Editing a nanobody against a BTB domain-containing protein

The target was a BTB domain-containing protein: MTGMTSPEKASSSKKKGERKCASKEEYRQLSGIMGVMNNLRKQGTLCDVSLVVQGKHFSAHRVVLAAASPFFSLMFTTRMMESMSHEVELRSAEPEIIELLIEFIYTARISVNSSNVQSLLDAANQYQIEPVKKMCVEFLKGQIDPTNCLGITALADCMD

The starting nanobody was: QVQLQESGGGLVQPGGSLRLSCAASGFTSGVTMMSWVRQAPGEGREWVSYIMSNGAFIYYARSVKGRFTIARDNVKNTLYLLMDSLKSDDTAVYYCARDTMDINTRRRTEHWGQGTQVTVSS

All structures and effects described here were predicted by computation, and none was measured in an experiment.

The first variant, M52F + A56Y in CDR2 (numbered sequentially along each chain), ranked worse than the starting design, its parent. F52 kept the methionine's contacts with target F71 and L74 and added M75. A56 had nestled against target F71 and Y127, with a backbone hydrogen bond to R91. Y56 lost these and lay against S92 and Q126, while binder N54 lost its bond to the Q126 backbone. The tyrosine may have been too large for this spot, though neither edit was tried alone.

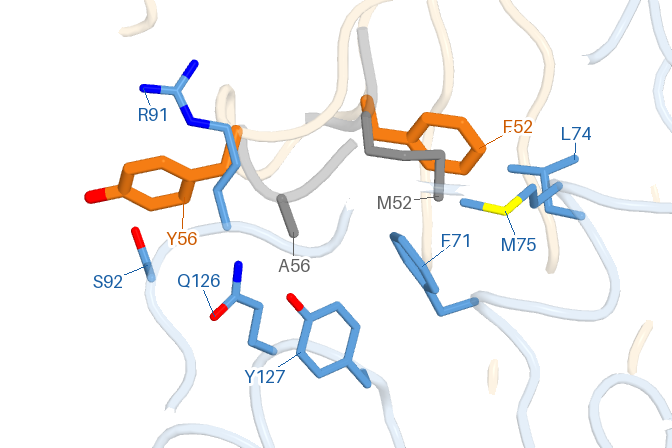
M52F + A56Y near target F71, L74, R91 and Y127, with old side chains in gray, new ones in orange and target residues in blue. Dashes in these pictures mark polar contacts in a single prediction; the discussion ignores those that don't recur across predictions.

Y50R + D99F, in CDR2 and CDR3 respectively, was predicted to improve binding. Both positions moved to target T78, residue 50 from M80 and residue 99 from L74, and binder M52 gained target M75. Replacing a carboxylate with a phenyl ring plausibly suited this largely nonpolar surface, but the gain belonged to the pair. This variant became the parent.

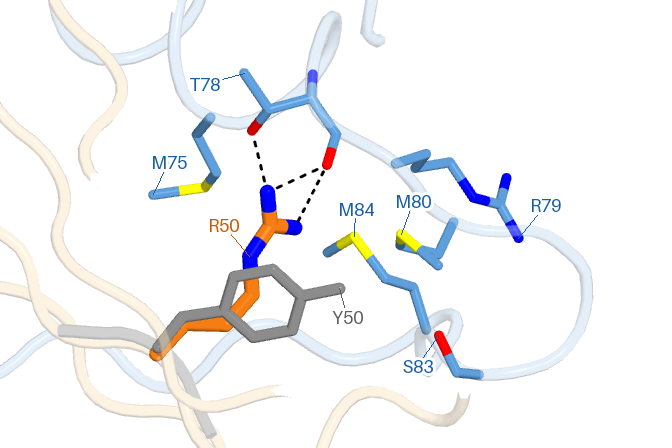
Y50R with target T78, R79 and M80.

M33V + I58K ranked far worse. In CDR1, M33 had reached target L74 and T78, whereas the shorter valine reached only L74. In CDR2, K58 stayed against target R91 as the isoleucine had, bringing like charges together. Binder R50 and M52 also lost target T78 and M75, respectively. Looser packing and charge repulsion could both have contributed.

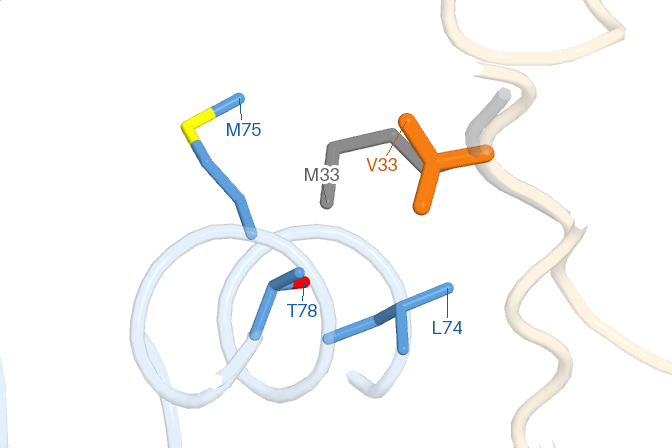
M33V beside target L74, M75 and T78.

R50Y + R106Y was computed to be unfavorable. The restored Y50 met target M81 in place of T78. In CDR3, R106 had hydrogen-bonded to the backbone of target A66 and A67, a natural role for a long side chain tipped with donors. Y106 bonded to the S69 backbone instead and lay along P70 and S73. Binder N54 and I58 also lost their hold on target Q126 and R91, so the cost could not be traced to one site.

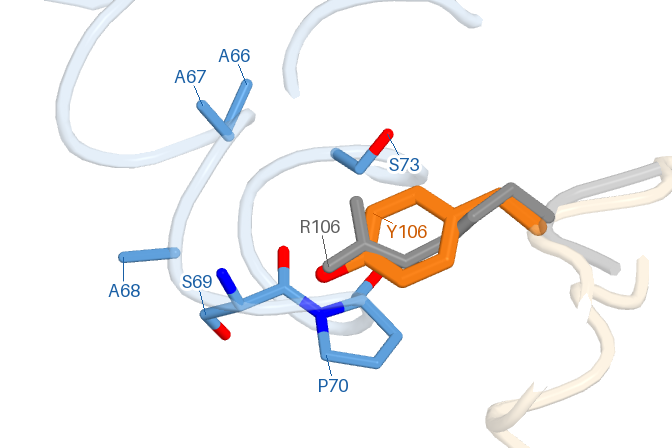
R106Y with target A66, A67, S69, P70 and S73.

Y59F + R108G was predicted to impair binding. Y59 in CDR2 had rested on target M84 and R108 in CDR3 on target L74, and neither replacement kept a lasting contact. Glycine has no side chain to offer and may have loosened the loop, while the tyrosine hydroxyl may have helped position its ring.

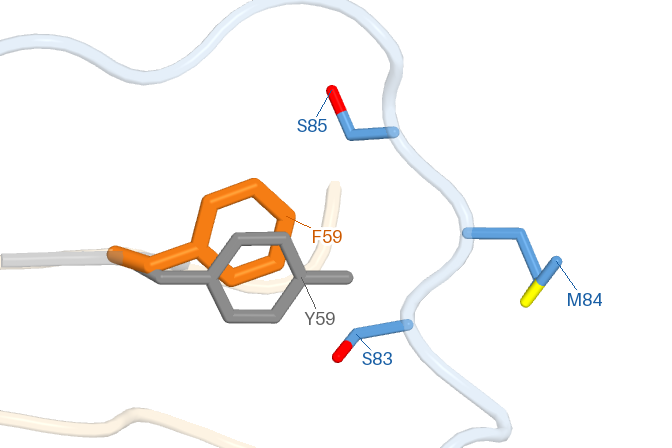
Y59F near target S83, M84 and S85.

The single CDR2 edit F57V ranked worse. The phenyl ring had lain against target M75 and V88, and valine held on to neither. Neighboring binder A56 lost target F71 and its backbone bond to R91, and N54 lost its bond to target Q126. The short, nonpolar side chain apparently offered nothing to anchor the loop in the ring's place.

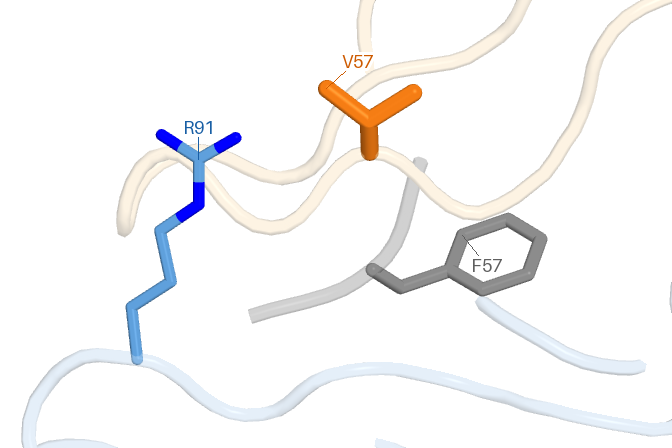
F57V near target R91, with the old binder laid onto the new pose.

For Y59L + R106S, the computed effect was strongly unfavorable. Leucine still touched target M84, but serine gave up the arginine's bonds to target A66 and A67 and its contact with P70, with nothing in return. Binder V31, R50 and M52 shed contacts too. The short reach of S106 was a likely contributor, although L59 may have shared the blame.

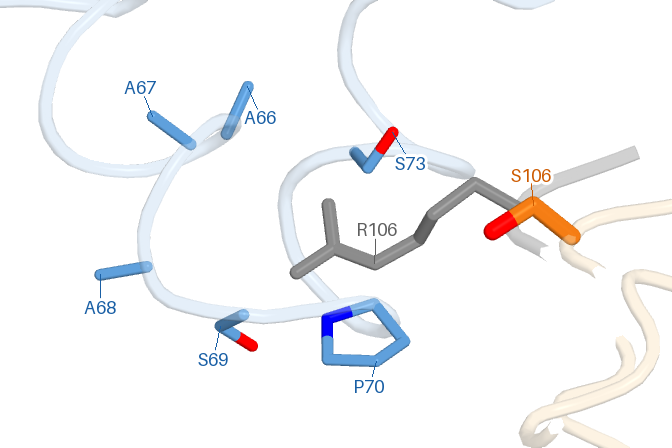
R106S with target A66, A67 and P70.

M101T, in CDR3, was predicted to impair binding. Methionine had stretched along a target helix, touching P70, S73 and L74, and threonine kept only P70 and L74. Binder R50 gained target M80, but that did not compensate. A long, flexible, nonpolar side chain seemed to cover this helix better than a short polar one.

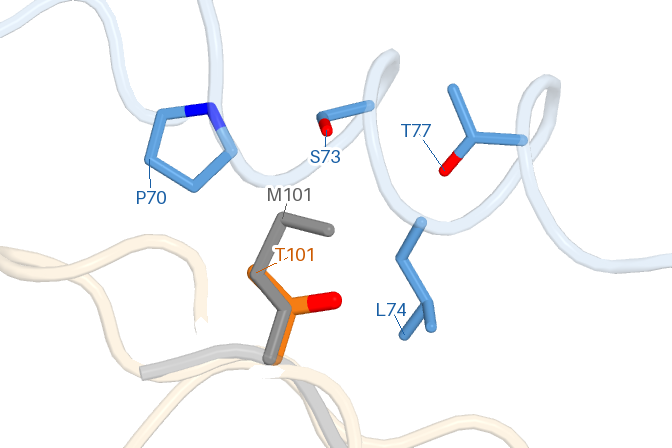
M101T against target P70, S73 and L74.

Next door, T100I left the ranking about the same. Both threonine and isoleucine only grazed target L74, so the extra hydrophobic surface probably had little to bury itself against. The parent was kept.

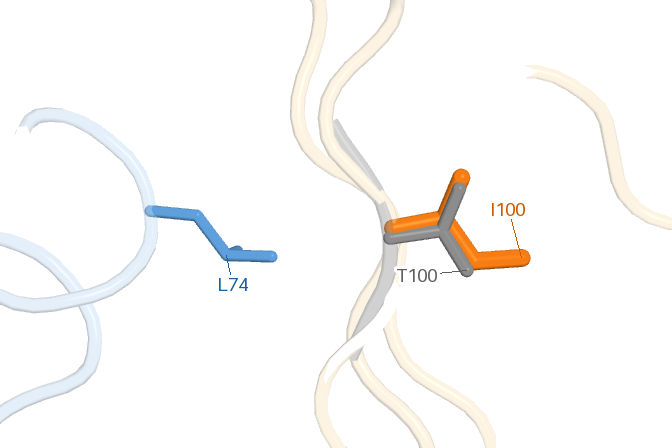
T100I near target L74.

F57D + R108Y was computed to be roughly neutral. D57 left target M75 and V88 for F71 and formed hydrogen bonds with Y127 and the R91 backbone, while binder Y59 took over M75 and V88. Binder A56 lost its own bond to R91, and N54 switched from target Q126 to S92. Y108 touched target L74 much as arginine had. Unlike valine, aspartate could apparently offset the missing ring with polar bonds, though Y108 may also have helped. Neither edit was carried forward.

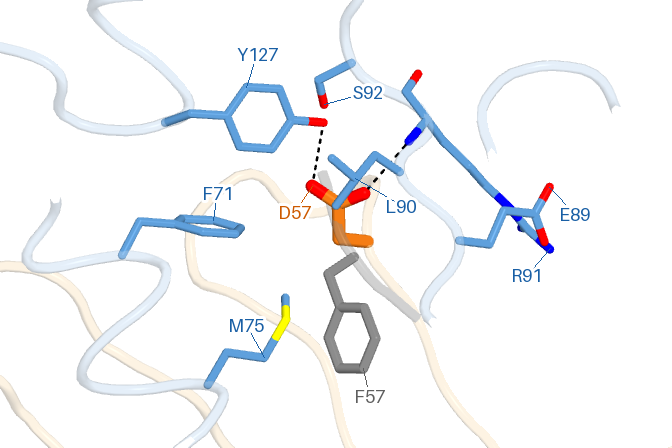
F57D among target F71, M75, R91 and Y127.

I103V, in CDR3, made no appreciable difference to predicted binding and was not kept. Isoleucine had touched target Q128, and valine touched P70 instead, seemingly an even trade.

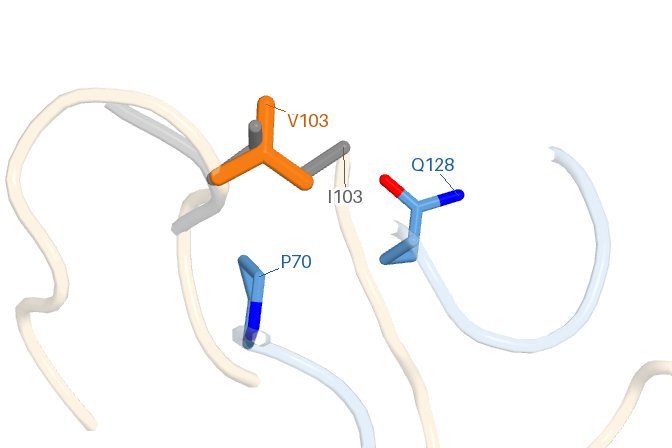
I103V with target P70 and Q128.

R106W ranked about level with the parent. The hydrogen bonds to target A66 and A67 disappeared, but the indole spread over A67, A68, S69, P70 and S73, and binder I103 gained P70. Broad packing appeared able to stand in for the backbone bonds. Arginine stayed in the parent.

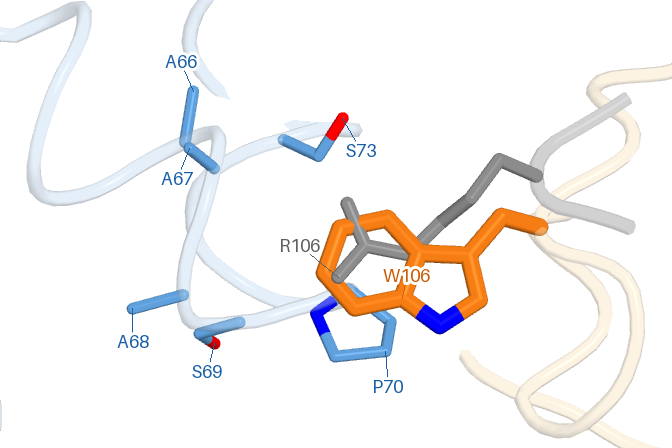
R106W alongside target A66 through P70 and S73.

R50T was computed to be favorable. Arginine had leaned on target T78, whereas threonine met M80. Binder F57 and Y59 now closed on M80 as well, and R108 gained a hydrogen bond to target T78. The smaller residue probably let the methionine settle among the CDR2 rings, and it also removed a positive charge from the vicinity of target R79. This variant, carrying T50 and F99, became the parent.

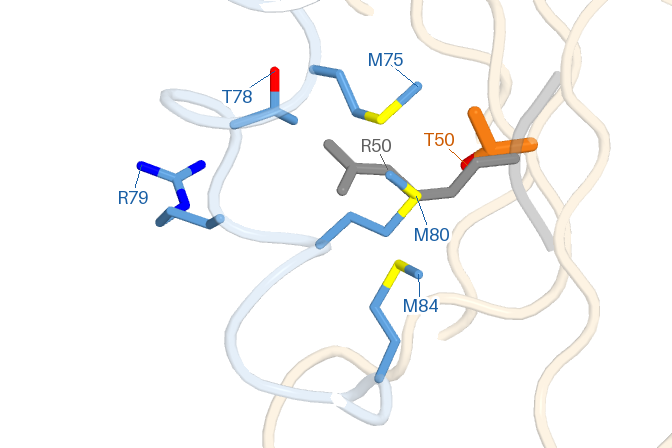
R50T with target T78, R79, M80 and M84.

Against that parent, F99T + R106F ranked worse. Residue 99 moved from target T78 to L74, and framework residue W47 of the binder lost T78 too. F106 covered target S69, P70 and S73, with neither arginine's backbone bonds nor tryptophan's reach to A67 and A68. Thinner contact at either site could have explained the result.

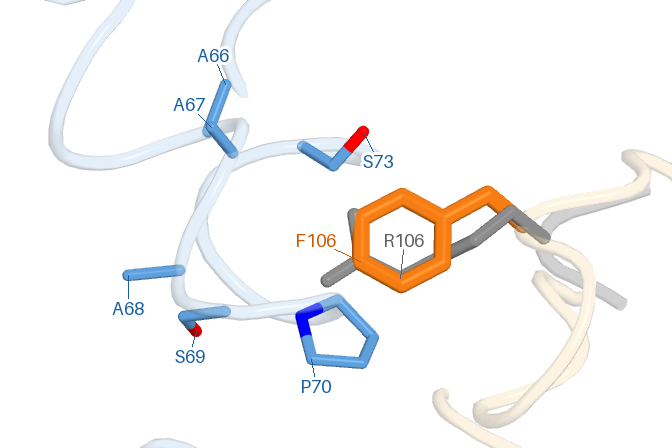
R106F near target A66, A67, S69, P70 and S73.

The CDR3 charge reversal E110R left predicted binding essentially unchanged and was not adopted. Neither side chain engaged the target consistently, which probably explained the tolerance. Binder R108 moved its hydrogen bond from target T78 to the T77 backbone, F99 lost T78, and N54 lost its bond to target Q126, all without an evident net cost.

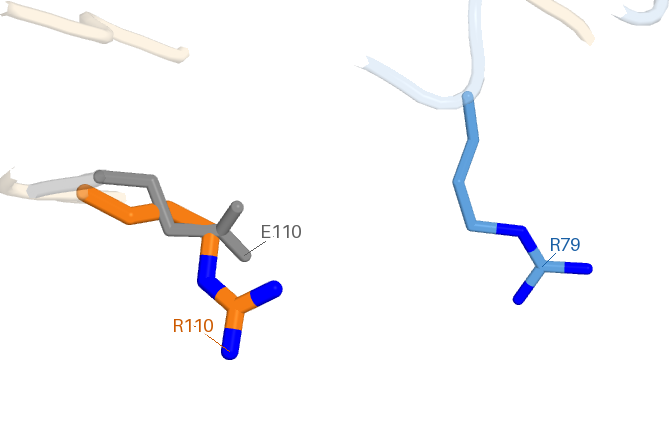
E110R with target R79.

F99A + R106N was predicted to impair binding. Alanine gave up target T78 and merely brushed L74, and binder W47 came away from T78 and R79. Asparagine, although a hydrogen-bond donor, was presumably too short to reach target A66 and A67, and it made no stable contact. W47 had now lost T78 both times F99 was shrunk, suggesting that the ring supported this patch, but residue 106 had changed each time too.

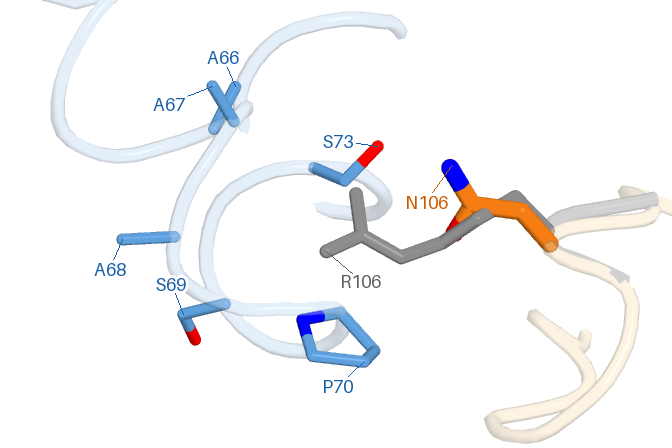
R106N with target A66, A67 and P70.

The best design overall carried Y50T + D99F relative to the start and ranked better than it, with a confidently predicted interface: QVQLQESGGGLVQPGGSLRLSCAASGFTSGVTMMSWVRQAPGEGREWVSTIMSNGAFIYYARSVKGRFTIARDNVKNTLYLLMDSLKSDDTAVYYCARFTMDINTRRRTEHWGQGTQVTVSS

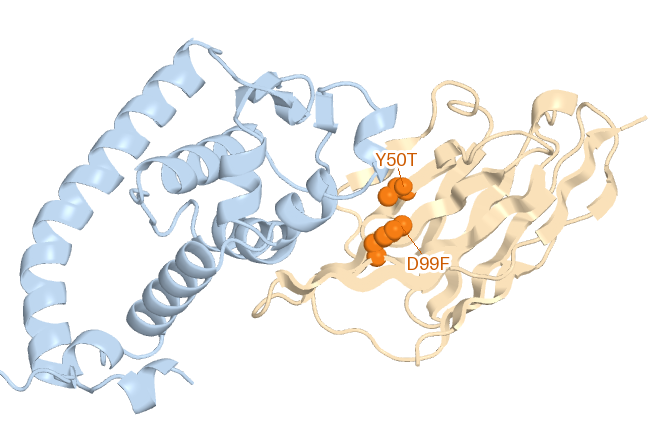
The whole final complex, with the target in pale blue, the binder in pale orange and the side chains from Y50T + D99F as orange spheres.

Taken together, the predictions favored a binder that covered the target's largely nonpolar stretch from P70 to M84. Binder V31, M52 and M101 covered P70 through M75, while M33, W47 and F99 gathered at target T78, and T50, F57 and Y59 surrounded target M80. Hydrogen bonds held the edges, from binder N54 and A56 to the backbone of target Q126 and R91, and from binder R106 to that of target A66 and A67.

The clearest preferences, from single edits, were compact threonine over arginine at 50, an aromatic ring over valine at 57 and long methionine over threonine at 101. Position 106 accepted either arginine's backbone bonds or tryptophan's broad face, and 100, 103 and 110 tolerated the edits tried. Paired edits pointed less certainly to a small residue at 56, methionine at 33, tyrosine at 59 and phenylalanine at 99, with hydrogen-bonding aspartate a possible alternative at 57. With the same caution, the predictions favored avoiding bulk at 56, a positive charge at 58 beside target R91, and short side chains at 99, 106 and 108.